Researcher: The target is an OmpA family protein from Bacteroidota: MNFDTDKATLKPDGSDAVKEIVKVLNTDKTLKIAINGYTDNSGNADHNLKLSDARVQSVKGEITKAGIADDRLSAKGFGQQSPIADNNTEEGKAQNRRVELIKK

The starting binder is a nanobody, numbered sequentially along its chain: QVQLVESGGGLVRPGGSLRLSCAASGSISDVYSVGWYRQAPGKQRELVARILSDGRIDYADSVKGRFTISRDNAKNAVYLQMNSLKPEDTAVYYCNANKLFSINVFYWGQGTQVTVSS

This is the structural model for those sequences.
């Protein structure tokens, strides 16, 4: 998902990811997913927790607006927790700035 | 791409081999990367091996020469051949697909346990 810097508002090109998620959920009506948001380690940890949470709540909101039942989705931000790449490089930070989709 | 199902985990003695399989519900030919991560109790999830869209393969240093990743795009499957297993390889192994829209979107499976012990 693509967001304006330090904002929870989706940029226009972020909606393509929402459209693909909606298509998958419509193809398999039994599928339920968790939408987990993460940041790199730049800035304040509490801020990053709140920002990542607001971002994935916005993603969930766009999916439900497209007709997906709310009980098929959960969304939670984890801020800079659980890095999957080296936060000491810009390439690693870019990998950590991510949304994870997990089958429930 | 959204649904990934791992299989092939189990208990094996040190020095043994296992082959992990990952079945995807959609095409994996157009993703940025497919691969395997692992997580031991109390540890951070770490990359084991991945195949990038341009064909490059990355391995963690700890598994180079022992593990081999491959994929079969016709079957939408990713494989991890694990040889010369060590107790340190004990972990839950997760299949992963990374798709780039305007942001990194990571798809994870539920994981398969690999236990290496006497």
């Amino acid at each position: 998902m693509n967001f304006d810097t330090d904002k929870a508002t989706l940029k226009p090109d972020g909606s393509d990811a929402v459209k693909e998620i909606v298509k998958v959920l419509n193809t398999d009506k039994t599928l339920k997913i968790a939408i987990n948001g993460y940041t790199d380690n730049s800035g304040n940890a509490d801020h990053n927790l709140k920002l990542s949470d607001a971002r994935v709540q916005s993603v969930k909101g766009e999916i439900t607006k497209a007709g997906i039942a709310d009980d098929r989705l959960s969304a939670k931000g984890f801020g800079q927790q659980s890095p999957i790449a080296d936060n000491n490089t810009e390439e690693g930070k870019a990998q950590n700035r991510r949304v994870e989709l997990i089958k429930k | 791409q959204v649904q990934l199902v791992e299989s092939g985990g189990g208990l094996v003695r040190p020095g043994g081999s296992l082959r992990l399989s990952c079945a995807a519900s959609g095409s994996i030919s157009d993703v940025y990367s497919v691969g395997w991560y692992r997580q031991a109790p109390g540890k951070q999830r770490e990359l084991v091996a991945r195949i990038l869209s341009d064909g490059r393969i990355d391995y963690a240093d700890s598994v180079k020469g022992r593990f081999t990743i491959s994929r079969d795009n016709a079957k939408n499957a990713v494989y991890l051949q694990m040889n010369s297993l060590k107790p340190e390889d004990t972990a839950v192994y997760y299949c992963n697909a990374n798709k780039l829209f305007s942001i990194n979107v990571f798809y994870w499976g539920q994981g398969t346990q690999v236990t290496v012990s006497s």

Modeller: Every structure and change in binding here is a computed prediction, not a measurement.

Researcher: Rate phenylalanine 101 to leucine plus isoleucine 103 to leucine, in the binder's CDR3 loop, as positive, negative or null for affinity.

Modeller: Strongly negative, by prediction. In the parent, meaning the best design so far, Phe101 rests against target Asp16, Ala17 and Glu20, while Ile103 grazes target Asn2. The variant has no reliable pose, so neither leucine can be singled out.

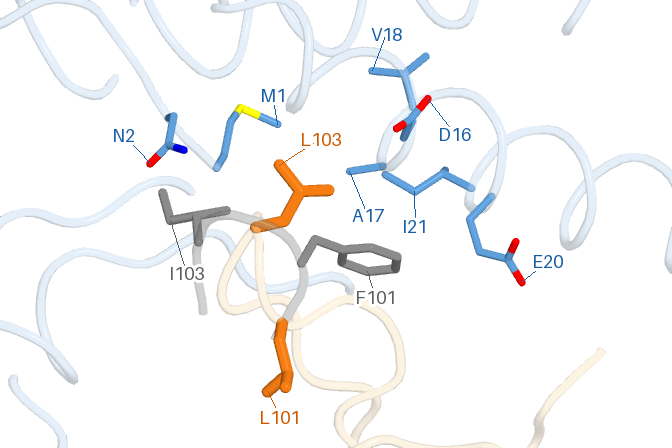
Leucine substitutions at 101 and 103 near target Asn2, Ala17 and Glu20, with old side chains gray, new ones orange and target residues blue. Dashes in these pictures mark polar contacts in a single prediction; the discussion ignores those that don't recur across predictions.

Researcher: Which direction does affinity move with phenylalanine 106 to tryptophan?

Modeller: Sharply downward in the prediction. Binder Phe106, in CDR3, lies against target Ile84, Arg98 and Glu100, and its backbone hydrogen-bonds with that of target Val99 and Leu101. The variant cannot be placed confidently; perhaps the larger ring disturbs this strand pairing.

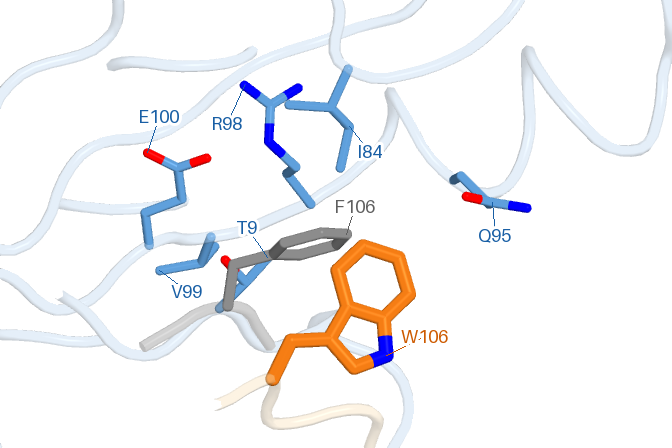
Phenylalanine 106 to tryptophan, with target Ile84, Arg98 and Glu100.

Researcher: Does binding survive arginine 50 to threonine plus valine 105 to isoleucine intact?

Modeller: No, it is predicted to weaken greatly. Binder Arg50, in CDR2, brushes target Gln95, and Val105, in CDR3, meets target Leu101. With no dependable pose, the lost charge and the added bulk both remain possible causes.

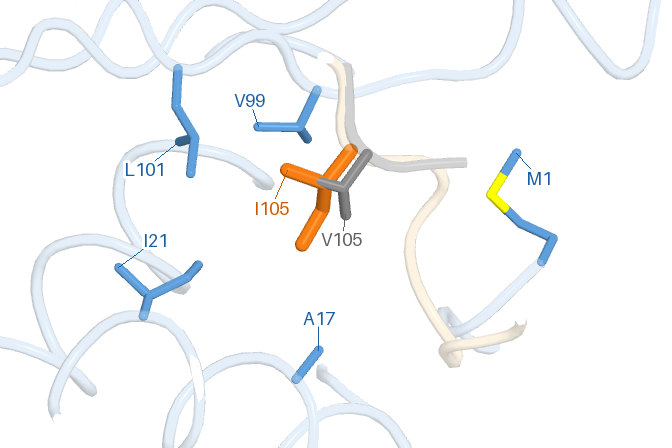
Valine 105 to isoleucine, with target Ile21, Val99 and Leu101.

Researcher: How do you rate arginine 50 to glutamate with tyrosine 107 to leucine?

Modeller: Very negative for predicted affinity. One reverses the charge beside target Gln95, and the other removes a CDR3 ring that lies on target Leu101. Either could explain why no convincing complex emerges.

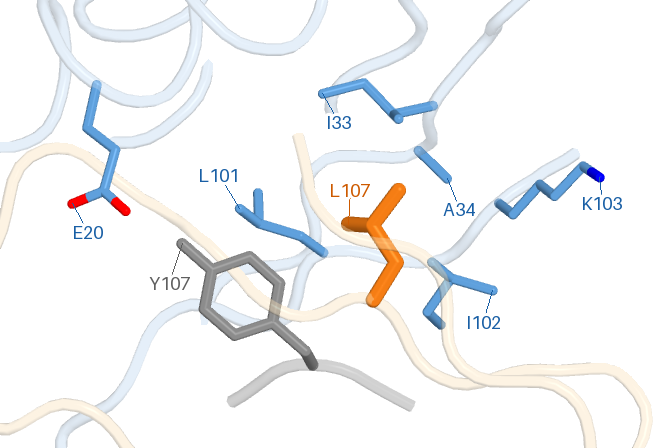
Tyrosine 107 to leucine, overlaid on the parent's pose, with target Glu20 and Leu101.

Researcher: Where does affinity go with phenylalanine 101 to arginine and isoleucine 103 to methionine?

Modeller: Downward, as modelled. Arginine might seem suited to the acidic target Asp16 and Glu20 beside binder Phe101, and methionine keeps position 103 hydrophobic. But the pose is uncertain, so no new salt bridge can be claimed.

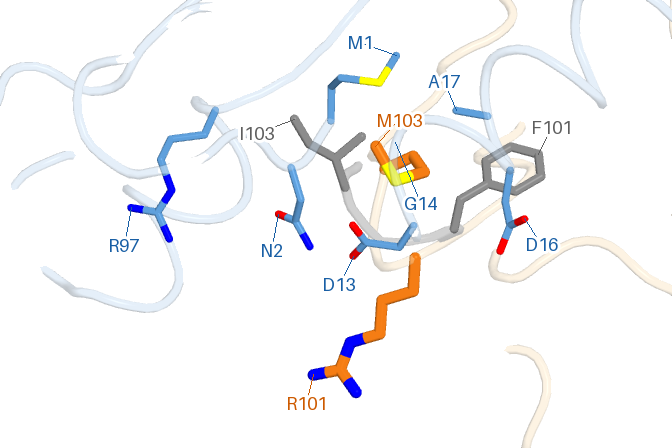
Phenylalanine 101 to arginine and isoleucine 103 to methionine, with target Asn2, Asp16 and Ala17.

Researcher: Does binding withstand phenylalanine 106 to glycine plus tyrosine 107 to aspartate?

Modeller: No, predicted binding falls steeply, with no clear pose. Both rings that cover the target strand are gone. Glycine may also loosen the paired backbone, and aspartate is a poor chemical match for target Leu101.

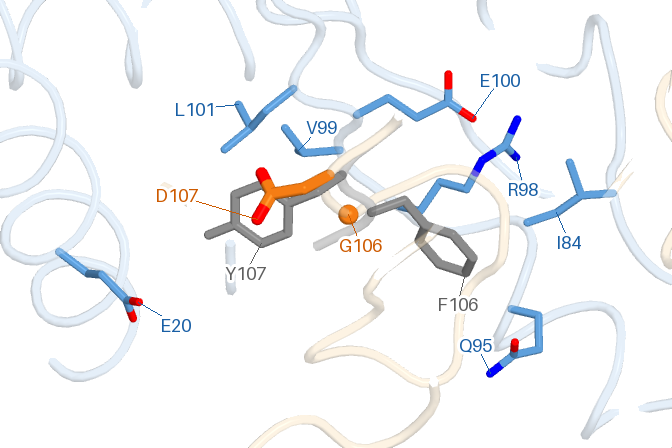
Phenylalanine 106 to glycine and tyrosine 107 to aspartate, overlaid on the parent's pose, with target Ile84, Arg98 and Leu101.

Researcher: Rate asparagine 98 to leucine together with isoleucine 103 to valine.

Modeller: Strongly negative in the model, which cannot settle on a placement. These CDR3 residues only skim target Gln95 and Asn2 respectively, so their contacts do not explain such a large loss.

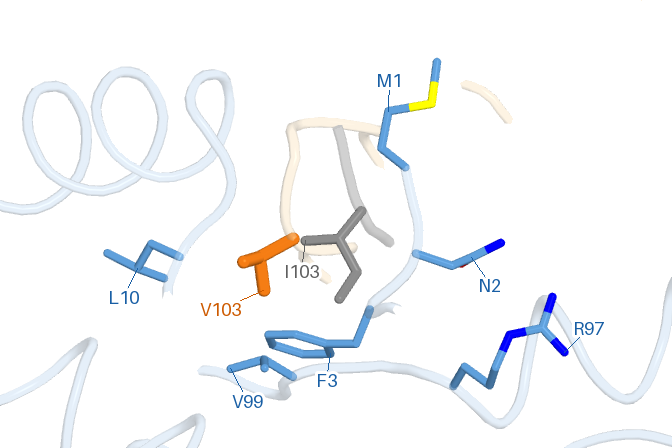
Isoleucine 103 to valine, with target Met1, Asn2 and Phe3.

Researcher: Which way does serine 102 to glutamine move affinity?

Modeller: Downward, by prediction. Binder Ser102, in CDR3, sits against target Asn2 and Asp13 and hydrogen-bonds to the Asp13 backbone. The longer glutamine may not fit there, though there is no trustworthy pose to check.

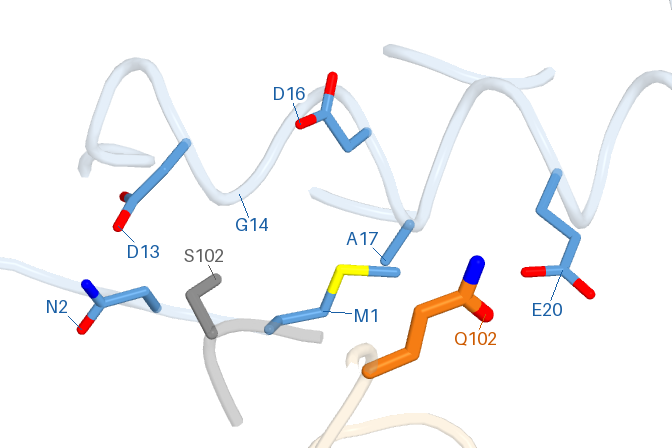
Serine 102 to glutamine, overlaid on the parent's pose, with target Asn2 and Asp13.

Researcher: Does binding survive valine 105 to lysine intact?

Modeller: No, it is expected to weaken greatly, and the pose becomes unreliable. The valine touches target Leu101, and a charge is probably costly against that hydrophobic surface. The starting design is still the parent.

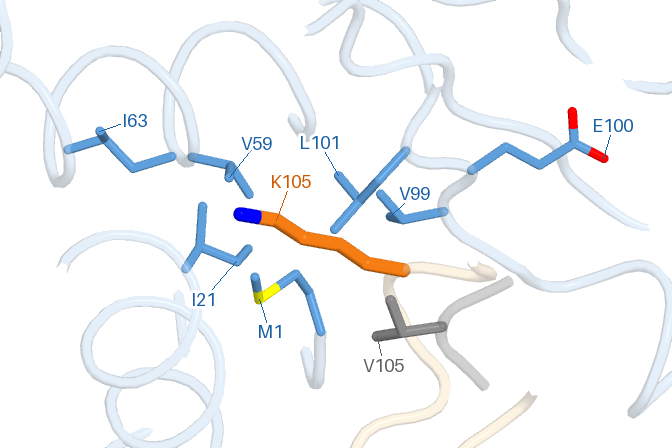
Valine 105 to lysine, overlaid on the parent's pose, with target Ile21, Val99 and Leu101.

Researcher: How do you rate serine 102 to glycine with valine 105 to leucine?

Modeller: Positive for predicted affinity, and this becomes the parent. Binder Leu105 keeps the contact with target Leu101 and also reaches Ile21 and Val99. Gly102 gives up the bond to target Asp13 and only grazes Met1 and Asn2. Elsewhere, binder Ile103 gains target Arg97 and Arg98, and Tyr107 hydrogen-bonds to target Glu20. Broader hydrophobic packing and a more pliable loop may both help, but their shares cannot be separated.

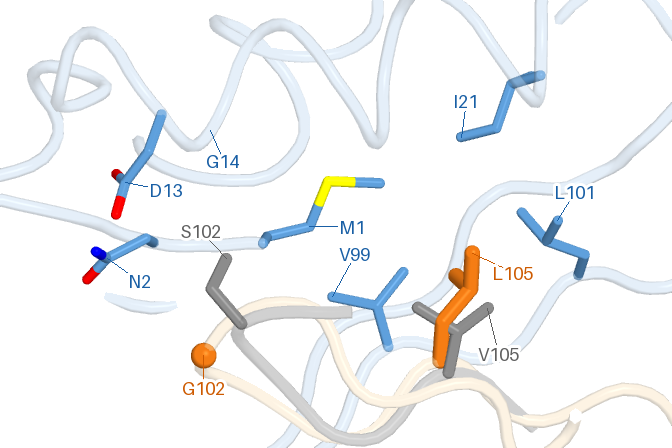
Serine 102 to glycine and valine 105 to leucine, with target Asn2, Ile21, Val99 and Leu101.

Researcher: Which direction does affinity move with asparagine 98 to glutamine?

Modeller: Upward in the prediction, so the substitution is kept. Binder Gln98 only brushes target Gln95, as the asparagine does. However, binder Ile103 shifts from target Arg97 and Arg98 to Ala17 and Val99. The benefit may be indirect, with the loop settling so that isoleucine finds hydrophobic partners.

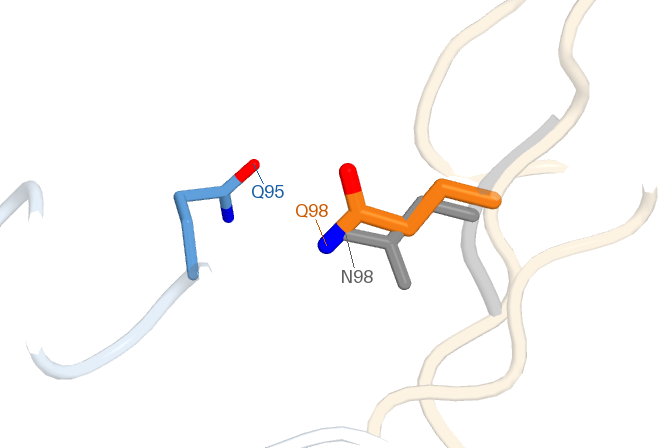
Asparagine 98 to glutamine, with target Gln95.

Researcher: Does binding hold up under tyrosine 107 to glutamine?

Modeller: No, computed binding is far weaker than the new parent's, with no secure pose. Glutamine can form hydrogen bonds, but it probably cannot replace the broad ring lying on target Leu101.

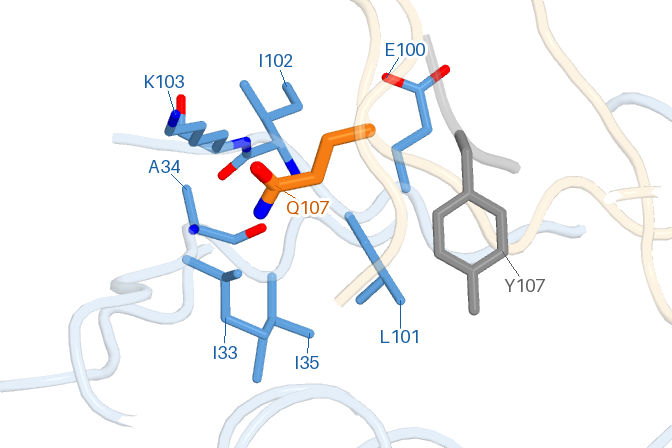
Tyrosine 107 to glutamine, overlaid on the parent's pose, with target Glu100, Leu101 and Ile102.

Researcher: Rate isoleucine 103 to serine plus tyrosine 107 to valine.

Modeller: Heavily negative, as predicted, and the placement is uncertain. The parent's Ile103 contacts target Asn2, Ala17 and Val99, and its Tyr107 covers target Leu101. Both replacements are smaller, so lost packing is a plausible cause.

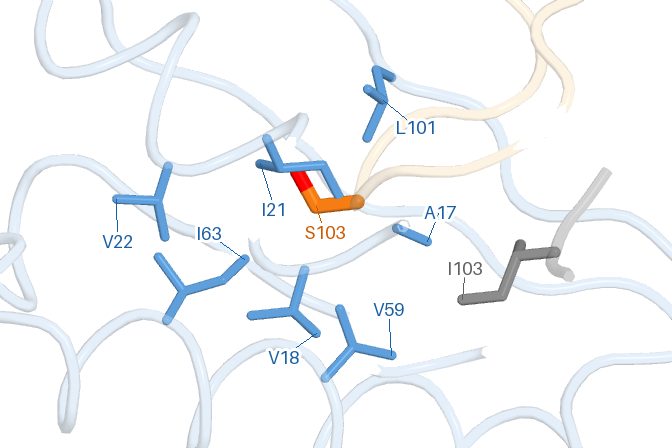
Isoleucine 103 to serine, overlaid on the parent's pose, with target Ala17, Ile21 and Leu101.

Researcher: Where does affinity go with lysine 99 to arginine and phenylalanine 106 to tyrosine?

Modeller: Far downward in the model. Binder Lys99, in CDR3, forms a salt bridge with target Glu20, whereas arginine finds no lasting partner. Tyr106 keeps the backbone pairing and the contacts with target Ile84 and Arg98, but loses Glu100. Binder Tyr37 also leaves target Ile84, and Phe101 leaves target Asp16. Even this conservative pair seems to loosen several parts of the interface.

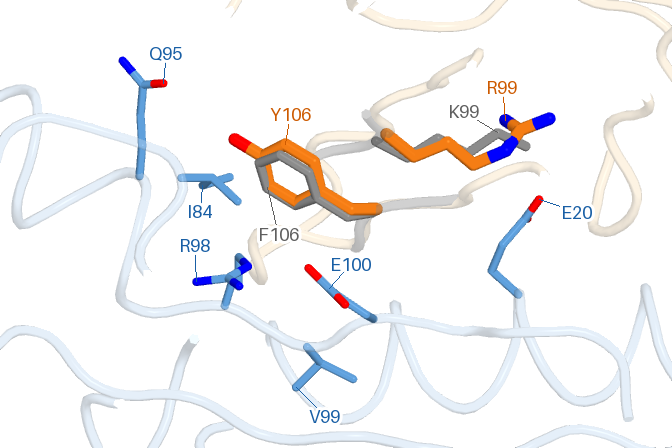
Lysine 99 to arginine and phenylalanine 106 to tyrosine, with target Glu20, Ile84 and Glu100.

Researcher: Does binding survive asparagine 104 to proline with phenylalanine 106 to glycine?

Modeller: No, a large loss is predicted, without a credible pose. Binder Asn104, in CDR3, hydrogen-bonds to the backbone of target Ala94 and Arg97, leans on Arg98 and pairs its own backbone with Val99. Proline lacks both the side-chain amide and the backbone NH, while glycine removes the nearby ring. Together they probably undo the strand pairing.

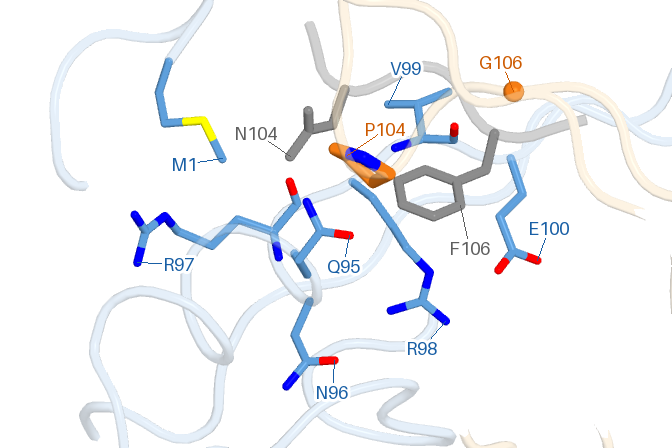
Asparagine 104 to proline and phenylalanine 106 to glycine, overlaid on the parent's pose, with target Arg97, Arg98 and Val99.

Researcher: How do you rate isoleucine 103 to valine with phenylalanine 106 to lysine?

Modeller: Very negative for expected affinity. Valine offers less surface to target Ala17 and Val99, and lysine would put a positive charge beside target Arg98 in place of a ring. Both are inferences, since the variant does not dock convincingly.

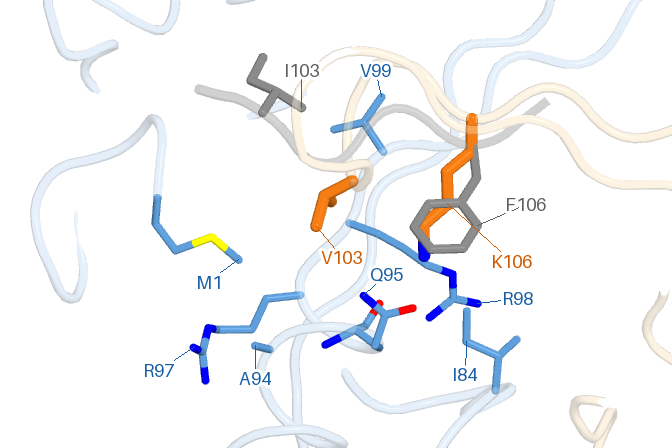
Isoleucine 103 to valine and phenylalanine 106 to lysine, overlaid on the parent's pose, with target Ile84, Arg98 and Val99.

Researcher: Which way does affinity move with phenylalanine 101 to leucine and isoleucine 103 to leucine, on the current parent?

Modeller: Upward, by prediction, and both are carried forward. Binder Leu101 keeps the contacts with target Asp16, Ala17 and Glu20 and adds a backbone hydrogen bond with Ala17. Leu103 trades target Asn2 for the hydrophobic Met1 and Phe3, retaining Ala17 and Val99. Binder Leu105 gains target Ala17 and loses Ile21. The same pair does very poorly in the first trial, so its value depends on the background. Perhaps the loop carrying Gln98, Gly102 and Leu105 presents the leucines differently.

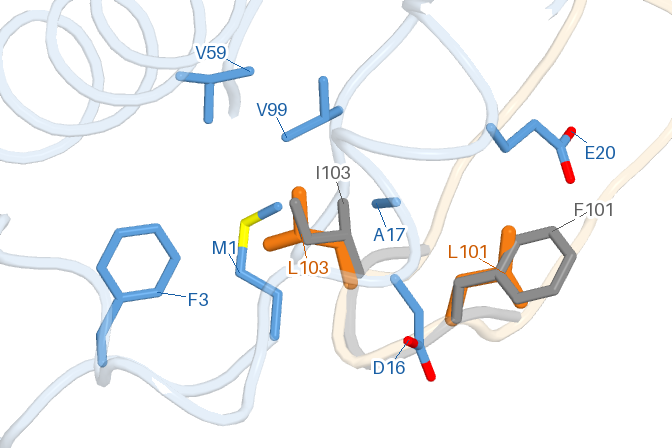
Leucine substitutions at 101 and 103, with target Met1, Phe3, Ala17 and Val99.

Researcher: Does binding withstand leucine 105 to valine plus phenylalanine 106 to arginine?

Modeller: No, modelled binding drops sharply. Binder position 105 exchanges target Ala17 and Val99 for target Leu101. Arg106 preserves the backbone pairing and hydrogen-bonds to target Gln95, but loses Glu100, while binder Trp108 gains target Ile84. The new contacts apparently do not make up for less hydrophobic bulk and a like charge beside target Arg98.

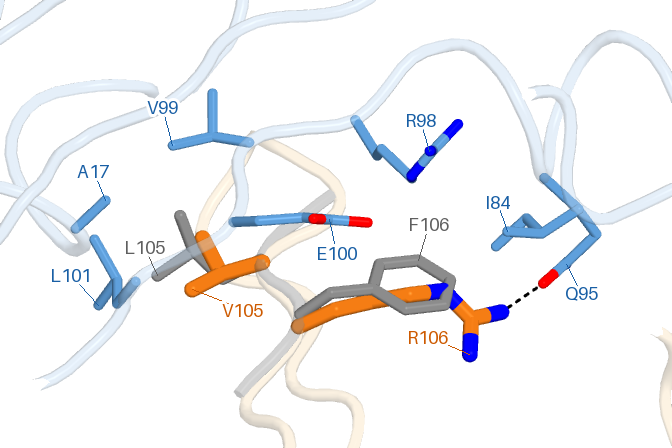
Leucine 105 to valine and phenylalanine 106 to arginine, with target Ala17, Gln95, Arg98 and Leu101.

Researcher: Rate leucine 103 to aspartate.

Modeller: Strongly negative in the prediction, with no reliable pose. The leucine nestles among target Met1, Phe3, Ala17 and Val99, where burying a carboxylate is probably costly.

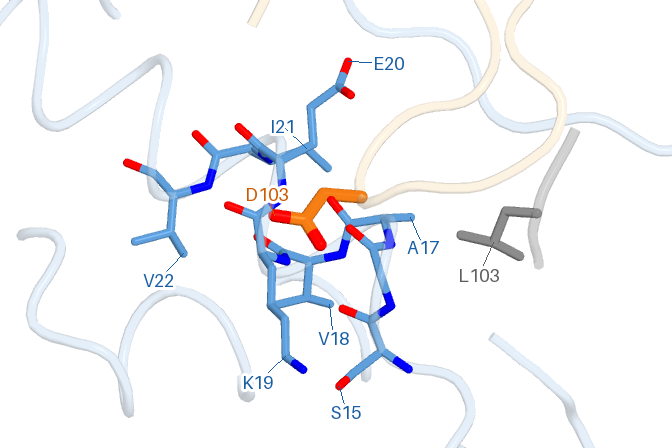
Leucine 103 to aspartate, overlaid on the parent's pose, with target Asp16, Ala17 and Glu20.

Researcher: Which design is best overall?

Modeller: The one carrying Gln98, Leu101, Gly102, Leu103 and Leu105: QVQLVESGGGLVRPGGSLRLSCAASGSISDVYSVGWYRQAPGKQRELVARILSDGRIDYADSVKGRFTISRDNAKNAVYLQMNSLKPEDTAVYYCNAQKLLGLNLFYWGQGTQVTVSS

It is predicted to bind far better than the start, with moderate confidence in its interface.

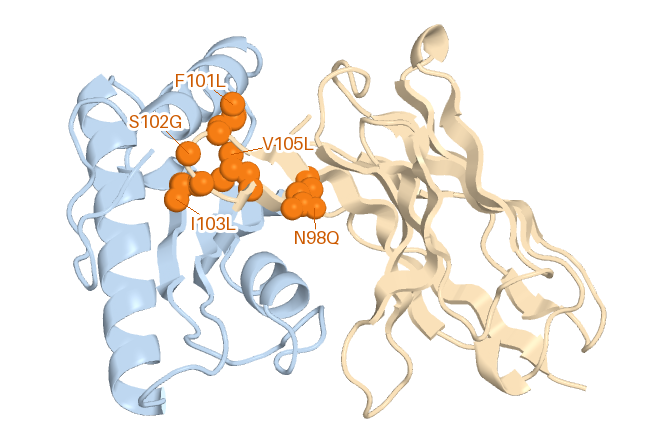
The whole final complex, with the target pale blue, the binder pale orange and side chains that differ from the start as orange spheres.

Researcher: What does this target want from a binder?

Modeller: The predictions favor a CDR3 that pairs its backbone with target Val99 and Leu101 through binder Asn104 and Phe106. They favor keeping phenylalanine at 106 and tyrosine at 107, where even a lone substitution does badly. Binder positions 103 and 105 suit hydrophobic side chains facing target Ala17 and Val99. Leucines serve best here, in combination with leucine at 101, glycine at 102 and glutamine at 98.

Polar contacts surround this core: binder Lys99 and Tyr107 with target Glu20, Arg50 with target Glu91 and Gln95, and framework Trp108 with target Glu100.

The predictions argue against charges at binder 103 or 105, glutamine at 102, and enlarging or removing the ring at 106. They also suggest that a pair of substitutions rejected on one parent can deserve another trial once the loop around it has changed.